Designing a nanobody against LmbU

How do you grip a mostly helical surface where aromatic rings lie among charged side chains? This site on LmbU, an actinomycete protein, asks a binder to cover nonpolar atoms while giving nearby charges suitable partners. All structures and binding effects described here come from computer prediction, and none from a laboratory measurement.

Target sequence: MTKRSLTAVTRPTAGDSHRAAAPTSDRILTTRVGLQIPEAVTFDGWERAGTHLSRIIDTSSWCLGDWLVFGKRRYQDRYRRAVDAVGLDYQTLRNYAWVAGRFELSRRRESLSFQHHAEVAALPAETQDYWLDVAQEGGWSRSALRRAVRDAARRASAGSASVALPRVLVPQDNVELWRRAARYAERDLGPWVIETLNQAAARALG

Starting nanobody: QVQLVESGGGLVQAEGSLRLSCLVSGDIGGLYAIGWYRQAPGKQREFVARILDNGIIDYADSVRGRFTISKDNSKKTLYLQMGSLQPEDTAVYYCRLYLLKSYWGQGTQVTVSS

Folding the sequences together gives this model.
Amino acid sequence: MTKRSLTAVTRPTAGDSHRAAAPTSDRILTTRVGLQIPEAVTFDGWERAGTHLSRIIDTSSWCLGDWLVFGKRRYQDRYRRAVDAVGLDYQTLRNYAWVAGRFELSRRRESLSFQHHAEVAALPAETQDYWLDVAQEGGWSRSALRRAVRDAARRASAGSASVALPRVLVPQDNVELWRRAARYAERDLGPWVIETLNQAAARALG
Amino acid sequence: QVQLVESGGGLVQAEGSLRLSCLVSGDIGGLYAIGWYRQAPGKQREFVARILDNGIIDYADSVRGRFTISKDNSKKTLYLQMGSLQPEDTAVYYCRLYLLKSYWGQGTQVTVSS
């Protein structure tokens, strides 16, 4: 990884007399418990530090996701003890794992954040690739991507003539499974069912 | 089947203008994006401009303010109006339609002389 170090920005201010001054005292210094930000830091220096921190968060999210996916698959009961020892919230780790599991390494865009990928993680792979490509080329924020995806979903619902499907009796256990899957994907059941069937149709026809 | 045919390329003096056209044939419904990309000799193909089906337009920074993308749905034609052309704009320009997979045209040569 060729990411820039957050410790190479600007010298500390004179107010930090209790810490040993380094030769690079104009830099923002990363400690285990925070940043030491010199009062003289430029806006550009401060902005670059924020970019580096964002990249660290993104990298950590992907890596923890990949780590959990591998451990859950490989180590069964033992992985749970290791996860507990890490000390992170399990629901947070599950989200990282779910997103990481939706994207092969080759499909992840380095120029887009983990959260960009999270916004489209529930979509079919081809639709994921569409959205990631347009977001990357346009330099879209995560929020802009989210709005575009939601707008497209609304137009698809509104622009289609609605036809009622035949009544299908579905075992209650299957419906409960589908509800859990939809909630996990942060979707209502109806839209989730439609998207899932569309994925299956595209794969079968493609 | 979708096909894309570019036209309008040619030789132009620096600071001049050209208008590229891309005729789209075939059925394109639903979610799509359509735009222009270019490839200079020895370089990788790069993004120029794109319109989404919902009307959102994006431009590469190198052409913002100089190029204008538009489409005419009745003629199924995508346009790129290129102004203030510079030698650096010399490239083969491609039309790209992105659906579930990408479709590319054959390209049209644009040469800008000093």

Numbering runs sequentially along each chain rather than by an antibody scheme. The nanobody's CDR1 loop meets target Tyr130 and Trp131, and CDR2 reaches target Val134, Trp140 and Arg155. CDR2, CDR3 and the framework converge on target Glu137. Every substitution is in the binder, and each candidate is compared with the parent sequence, the best design so far.

Problem: What does L31I+N54D+I56M do?

Solution: Predicted affinity falls sharply. In the parent sequence, Leu31 rests against target Tyr130 and Trp131, Asn54 grazes target Arg155, and Ile56 lies against target Trp140. The candidate cannot be placed reliably, so its contacts are unknown. Side-chain shape may matter beside these rings, but no substitution can be singled out.

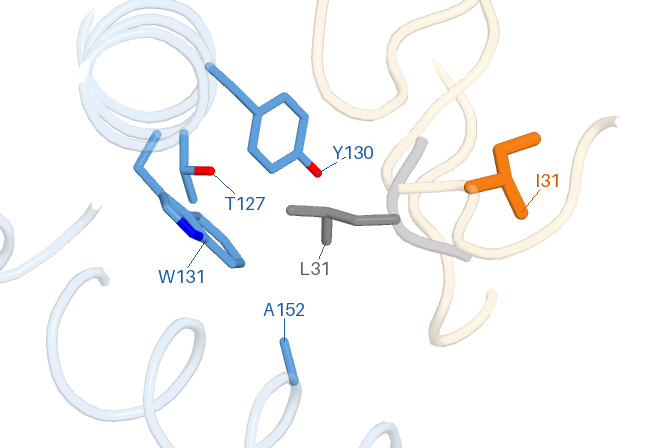
L31I beside target Tyr130 and Trp131, with the old side chain gray, the new one orange and target residues blue. Throughout, dashed lines are the polar contacts of just the one model drawn; some don't hold up in repeat predictions, and the text doesn't count them.

Problem: How does Y32S+R96N fare?

Solution: It is expected to hurt binding, and no clear pose emerges. Binder Tyr32 makes a backbone hydrogen bond to target Tyr130, which serine could in principle keep. Arg96 in CDR3 forms a salt bridge with target Glu137, so losing that charge seems the likelier cause.

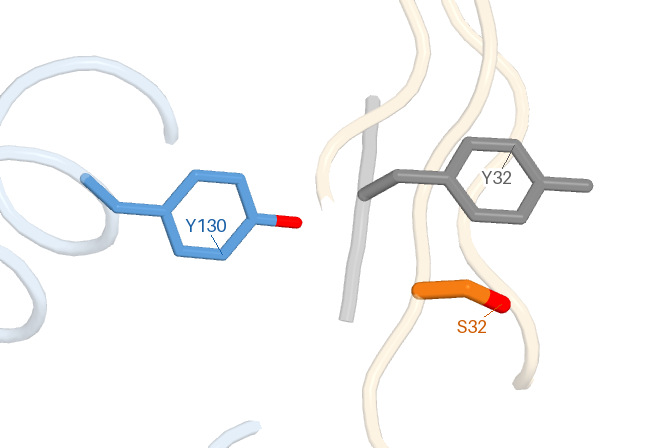
Y32S beside target Tyr130.

Problem: What follows from R50P+L52I in CDR2?

Solution: Predicted affinity drops steeply, leaving the pose uncertain. Binder Arg50 touches target Val134, hydrogen-bonds to its backbone and pairs with target Glu137. Proline can supply neither polar interaction. Isoleucine may also disturb the fit of binder Leu52 against target Trp140.

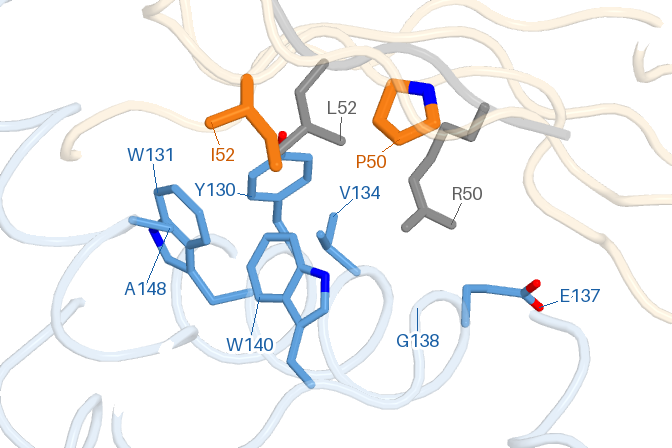
R50P+L52I near target Val134, Glu137 and Trp140.

Problem: What about R50K+L52N+Y98N?

Solution: A large loss of binding is predicted, with no dependable pose. Lysine keeps the charge at position 50, but the asparagines replace a nonpolar contact with target Trp140 and CDR3's Tyr98, which lies against target Tyr130 and hydrogen-bonds to its backbone. Retaining the charge does not appear to be enough.

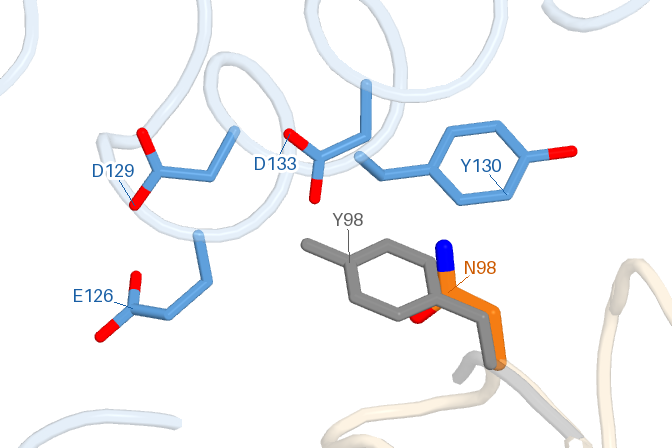
Y98N overlaid on the parent's pose, near target Tyr130 and Asp133.

Problem: How does R50E+L52M+I56V compare?

Solution: Predicted affinity falls a long way, and the new contacts cannot be read. Glutamate puts a negative charge where arginine paired with target Glu137, suggesting repulsion. Both aliphatic partners of target Trp140 also change and may share the blame.

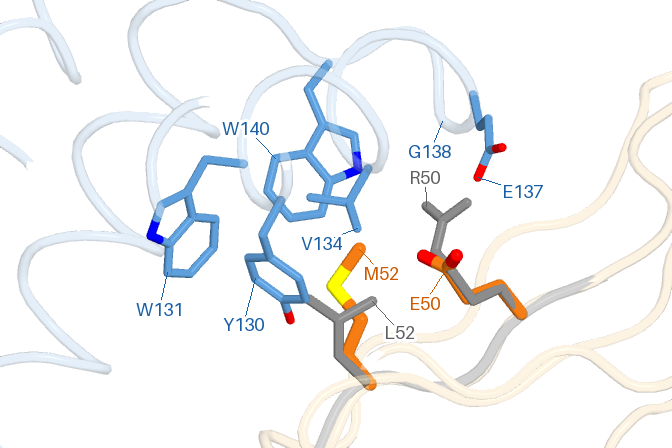
R50E+L52M overlaid on the parent's pose, near target Glu137 and Trp140.

Problem: What is the effect of R50F+L100F?

Solution: It is expected to hurt badly, and the binder's placement is unresolved. Phenylalanine cannot reproduce Arg50's polar links to target Val134 and Glu137. Leu100 in CDR3 only brushes target Glu126, making position 50 the stronger suspect.

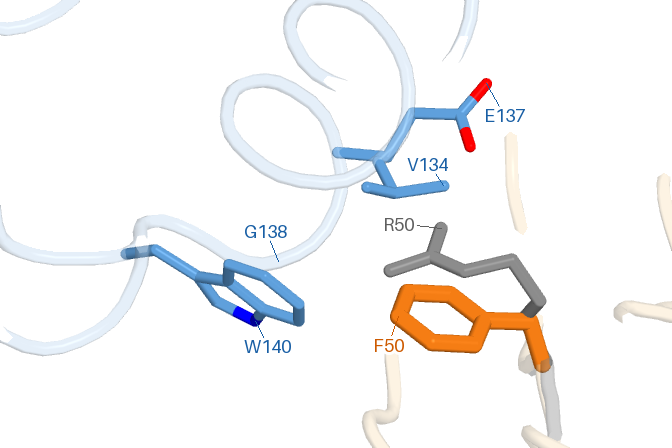
R50F overlaid on the parent's pose, near target Val134 and Glu137.

Problem: Where does L31F+D58L+Y98W lead?

Solution: Modelled affinity falls heavily, without a trustworthy pose. Larger side chains at 31 and 98 might crowd target Tyr130. In CDR2, Asp58 sits against target Gly138 and hydrogen-bonds to target Trp140, a bond that a leucine side chain cannot make.

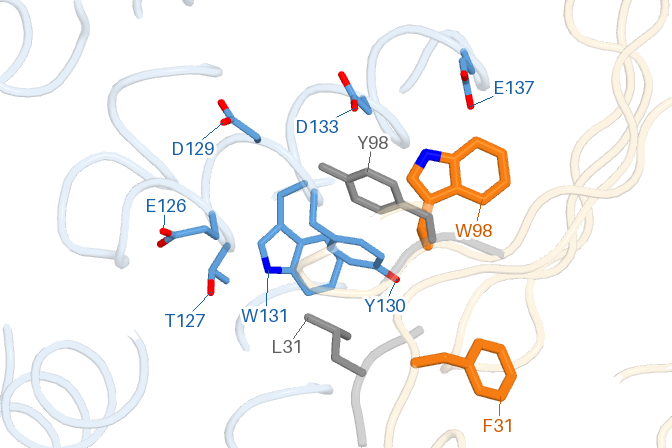
L31F+Y98W overlaid on the parent's pose, around target Tyr130 and Trp131.

Problem: What does L99M in CDR3 do?

Solution: Predicted affinity rises, and L99M enters the parent sequence. Leucine only grazes target Tyr130 and methionine makes no lasting target contact, so the contacts do not explain the gain.

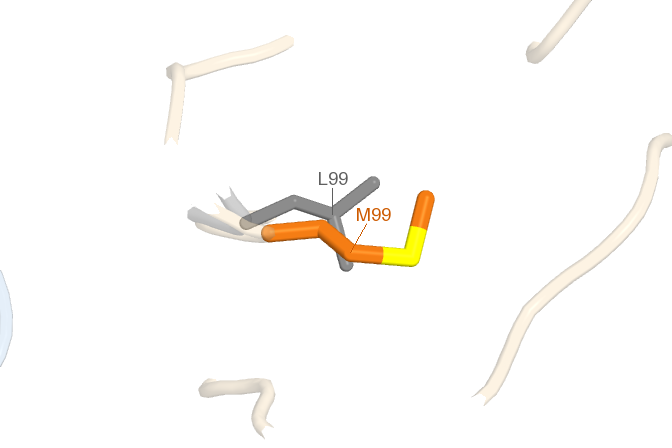
L99M, with no target residue close enough to draw.

Problem: How does Y32I+A33W+D53Y fare?

Solution: It is expected to hurt greatly, and no reliable complex emerges. Ala33 in CDR1 lies against target Tyr130, where tryptophan may not fit. Replacing Asp53 in CDR2 also removes the charge that pairs with target Arg155. Position 32's backbone bond need not depend on its side chain.

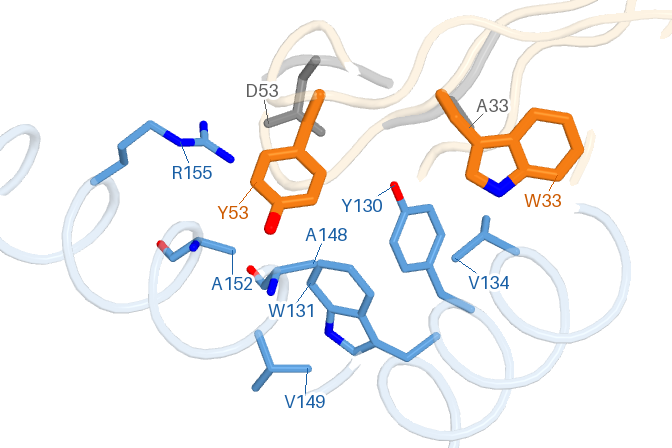
A33W+D53Y overlaid on the parent's pose, near target Tyr130 and Arg155.

Problem: What follows from G29N+R50H+Y98K?

Solution: The combination is expected to help, and all three substitutions carry forward. His50 keeps contact with target Val134 and hydrogen-bonds to target Glu137 in place of arginine's salt bridge. Tyr98, which in the parent sequence now hydrogen-bonds to target Asp133, gives way to a lysine that forms a salt bridge there and still touches target Tyr130.

Binder Leu52 gains contact with target Val134, and Leu100 with target Glu126. Position 29 in CDR1 has no persistent target contact before or after. The new charge pair plausibly contributes, but its effect is not isolated.

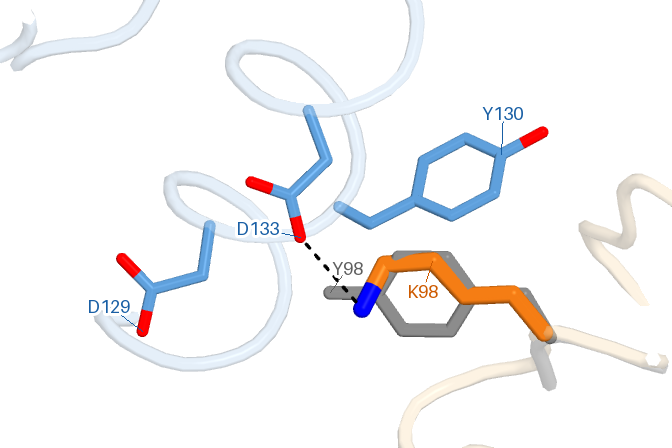
Y98K beside target Asp129, Tyr130 and Asp133.

Problem: What about Y32N?

Solution: Predicted affinity holds about level, and the parent sequence keeps Tyr32. Asparagine makes the same backbone hydrogen bond to target Tyr130, suggesting that the binder's ring adds little here.

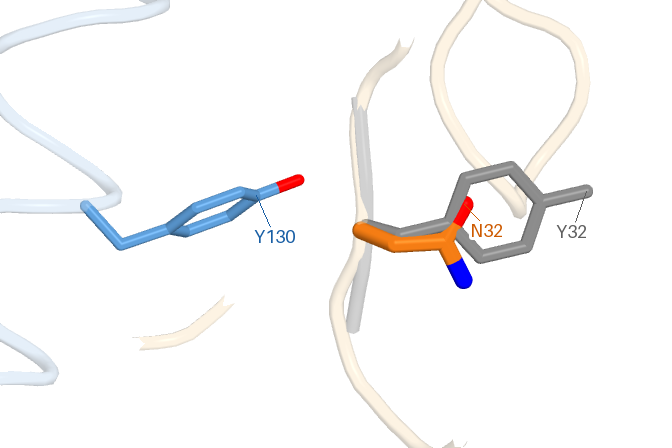
Y32N beside target Tyr130.

Problem: How does N54G+M99W compare?

Solution: Predicted affinity rises, making this the parent sequence. Gly54, like asparagine, only skims target Arg155. Met99 at most brushes target Tyr130, and Trp99 has no stable target contact. Elsewhere, binder Ala33 regains packing with target Tyr130 and Asp58 with target Trp140, while Leu100 loses it with target Glu126. The benefit may be indirect, perhaps through loop shape.

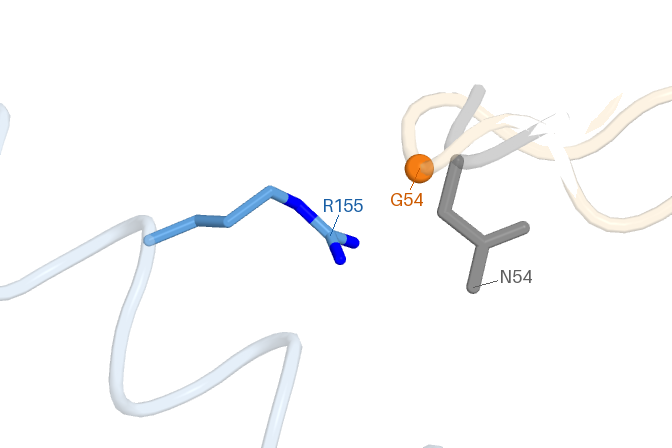
N54G near target Arg155.

Problem: What is the effect of Y32R+D58Y?

Solution: Computed affinity falls sharply, with no settled pose. Binder Asp58 fits against target Gly138 and Trp140 and hydrogen-bonds to the latter, an arrangement that bulky tyrosine may disrupt. Position 32 tolerates asparagine, but arginine could carry its own cost.

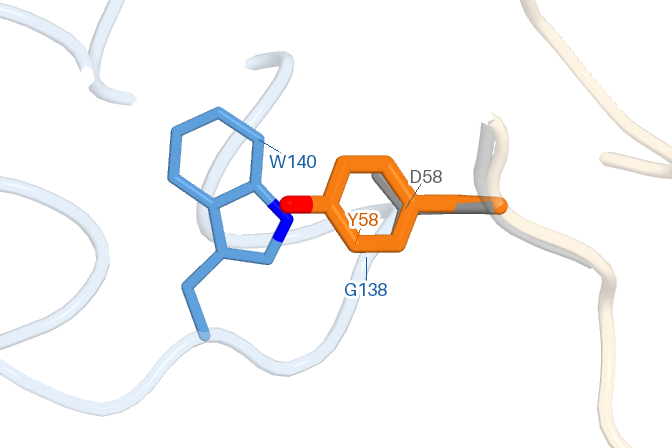
D58Y overlaid on the parent's pose, beside target Gly138 and Trp140.

Problem: What does H50Y do?

Solution: This substitution alone is expected to hurt severely. Histidine touches target Val134 and hydrogen-bonds to target Glu137, whereas the candidate cannot be positioned with confidence. Tyrosine's larger rigid ring may not fit a space that accepts compact histidine or flexible arginine.

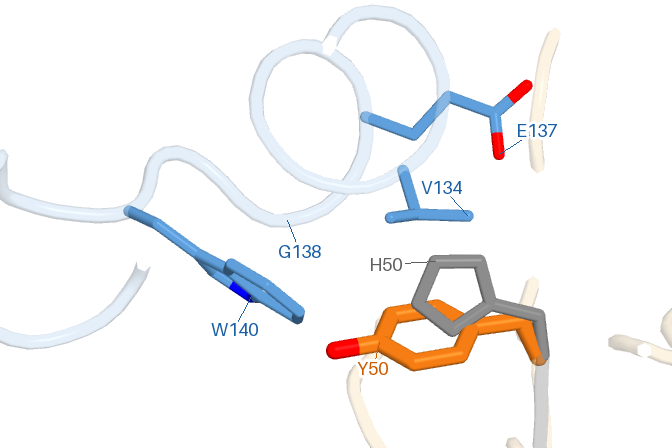
H50Y overlaid on the parent's pose, near target Val134 and Glu137.

Problem: Where does H50Y+D53F+D58F lead?

Solution: Predicted affinity plunges, and the pose is again unclear. H50Y could account for this by itself. The phenylalanines also remove the acidic partners of target Arg155 and Trp140.

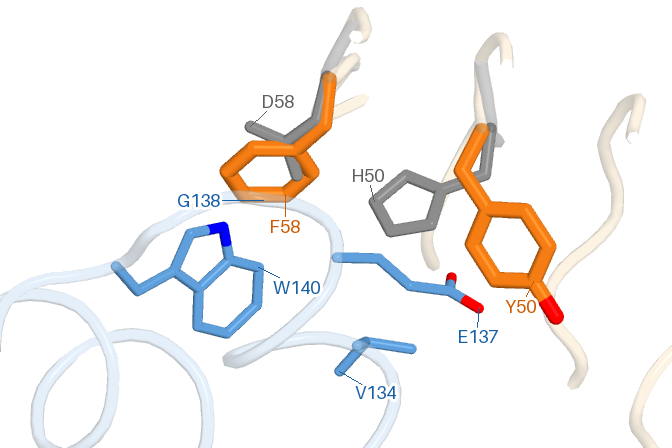
H50Y+D58F overlaid on the parent's pose, near target Glu137, Gly138 and Trp140.

Problem: How does D53Y+G54R+K98S fare?

Solution: A large fall in affinity is predicted, with no reliable placement. Two salt bridges lose their binder partners: Asp53 pairs with target Arg155, and Lys98 now pairs with target Glu137. Arginine at 54 might also repel target Arg155.

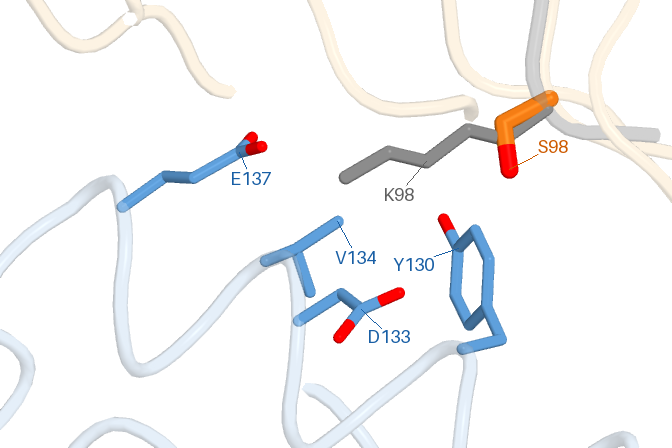
K98S overlaid on the parent's pose, near target Tyr130, Asp133 and Glu137.

The best design carries G29N+R50H+N54G+Y98K+L99W, and its predicted binding is far better than that of the starting nanobody, with a confidently modelled interface.

Final sequence: QVQLVESGGGLVQAEGSLRLSCLVSGDINGLYAIGWYRQAPGKQREFVAHILDGGIIDYADSVRGRFTISKDNSKKTLYLQMGSLQPEDTAVYYCRLKWLKSYWGQGTQVTVSS

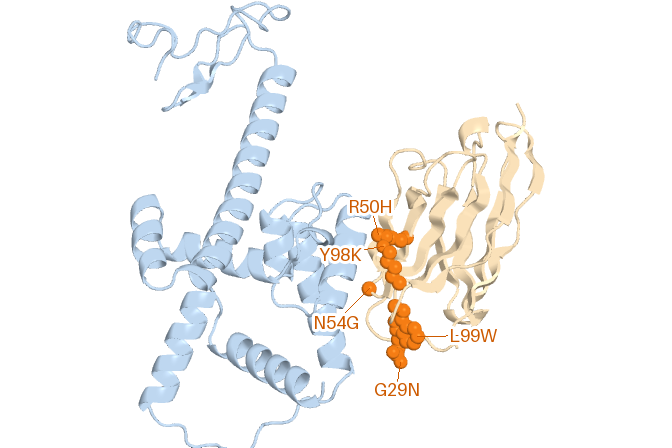
The final complex, with the target pale blue, the binder pale orange and side chains that differ from the start as orange spheres.

The predictions favor modest nonpolar side chains against this target's rings: binder Leu31 and Ala33 at target Tyr130, and binder Leu52 and Ile56 at target Trp140. Around target Glu137 they favor hydrogen bonds from binder Tyr37 and His50, positive charge from Arg96 and Lys98, and packing from Phe47. Binder Asp53 and Asp58 supply acidic partners for target Arg155 and Trp140, respectively.

Position 32 appears to work through its backbone, and positions 29, 54 and 99, which make little target contact, leave room for variation. The clearest thing to avoid is tyrosine at 50. Evidence from combined substitutions also argues against removing the charged partners or putting bulky aromatic side chains at 31, 33, 53 and 58.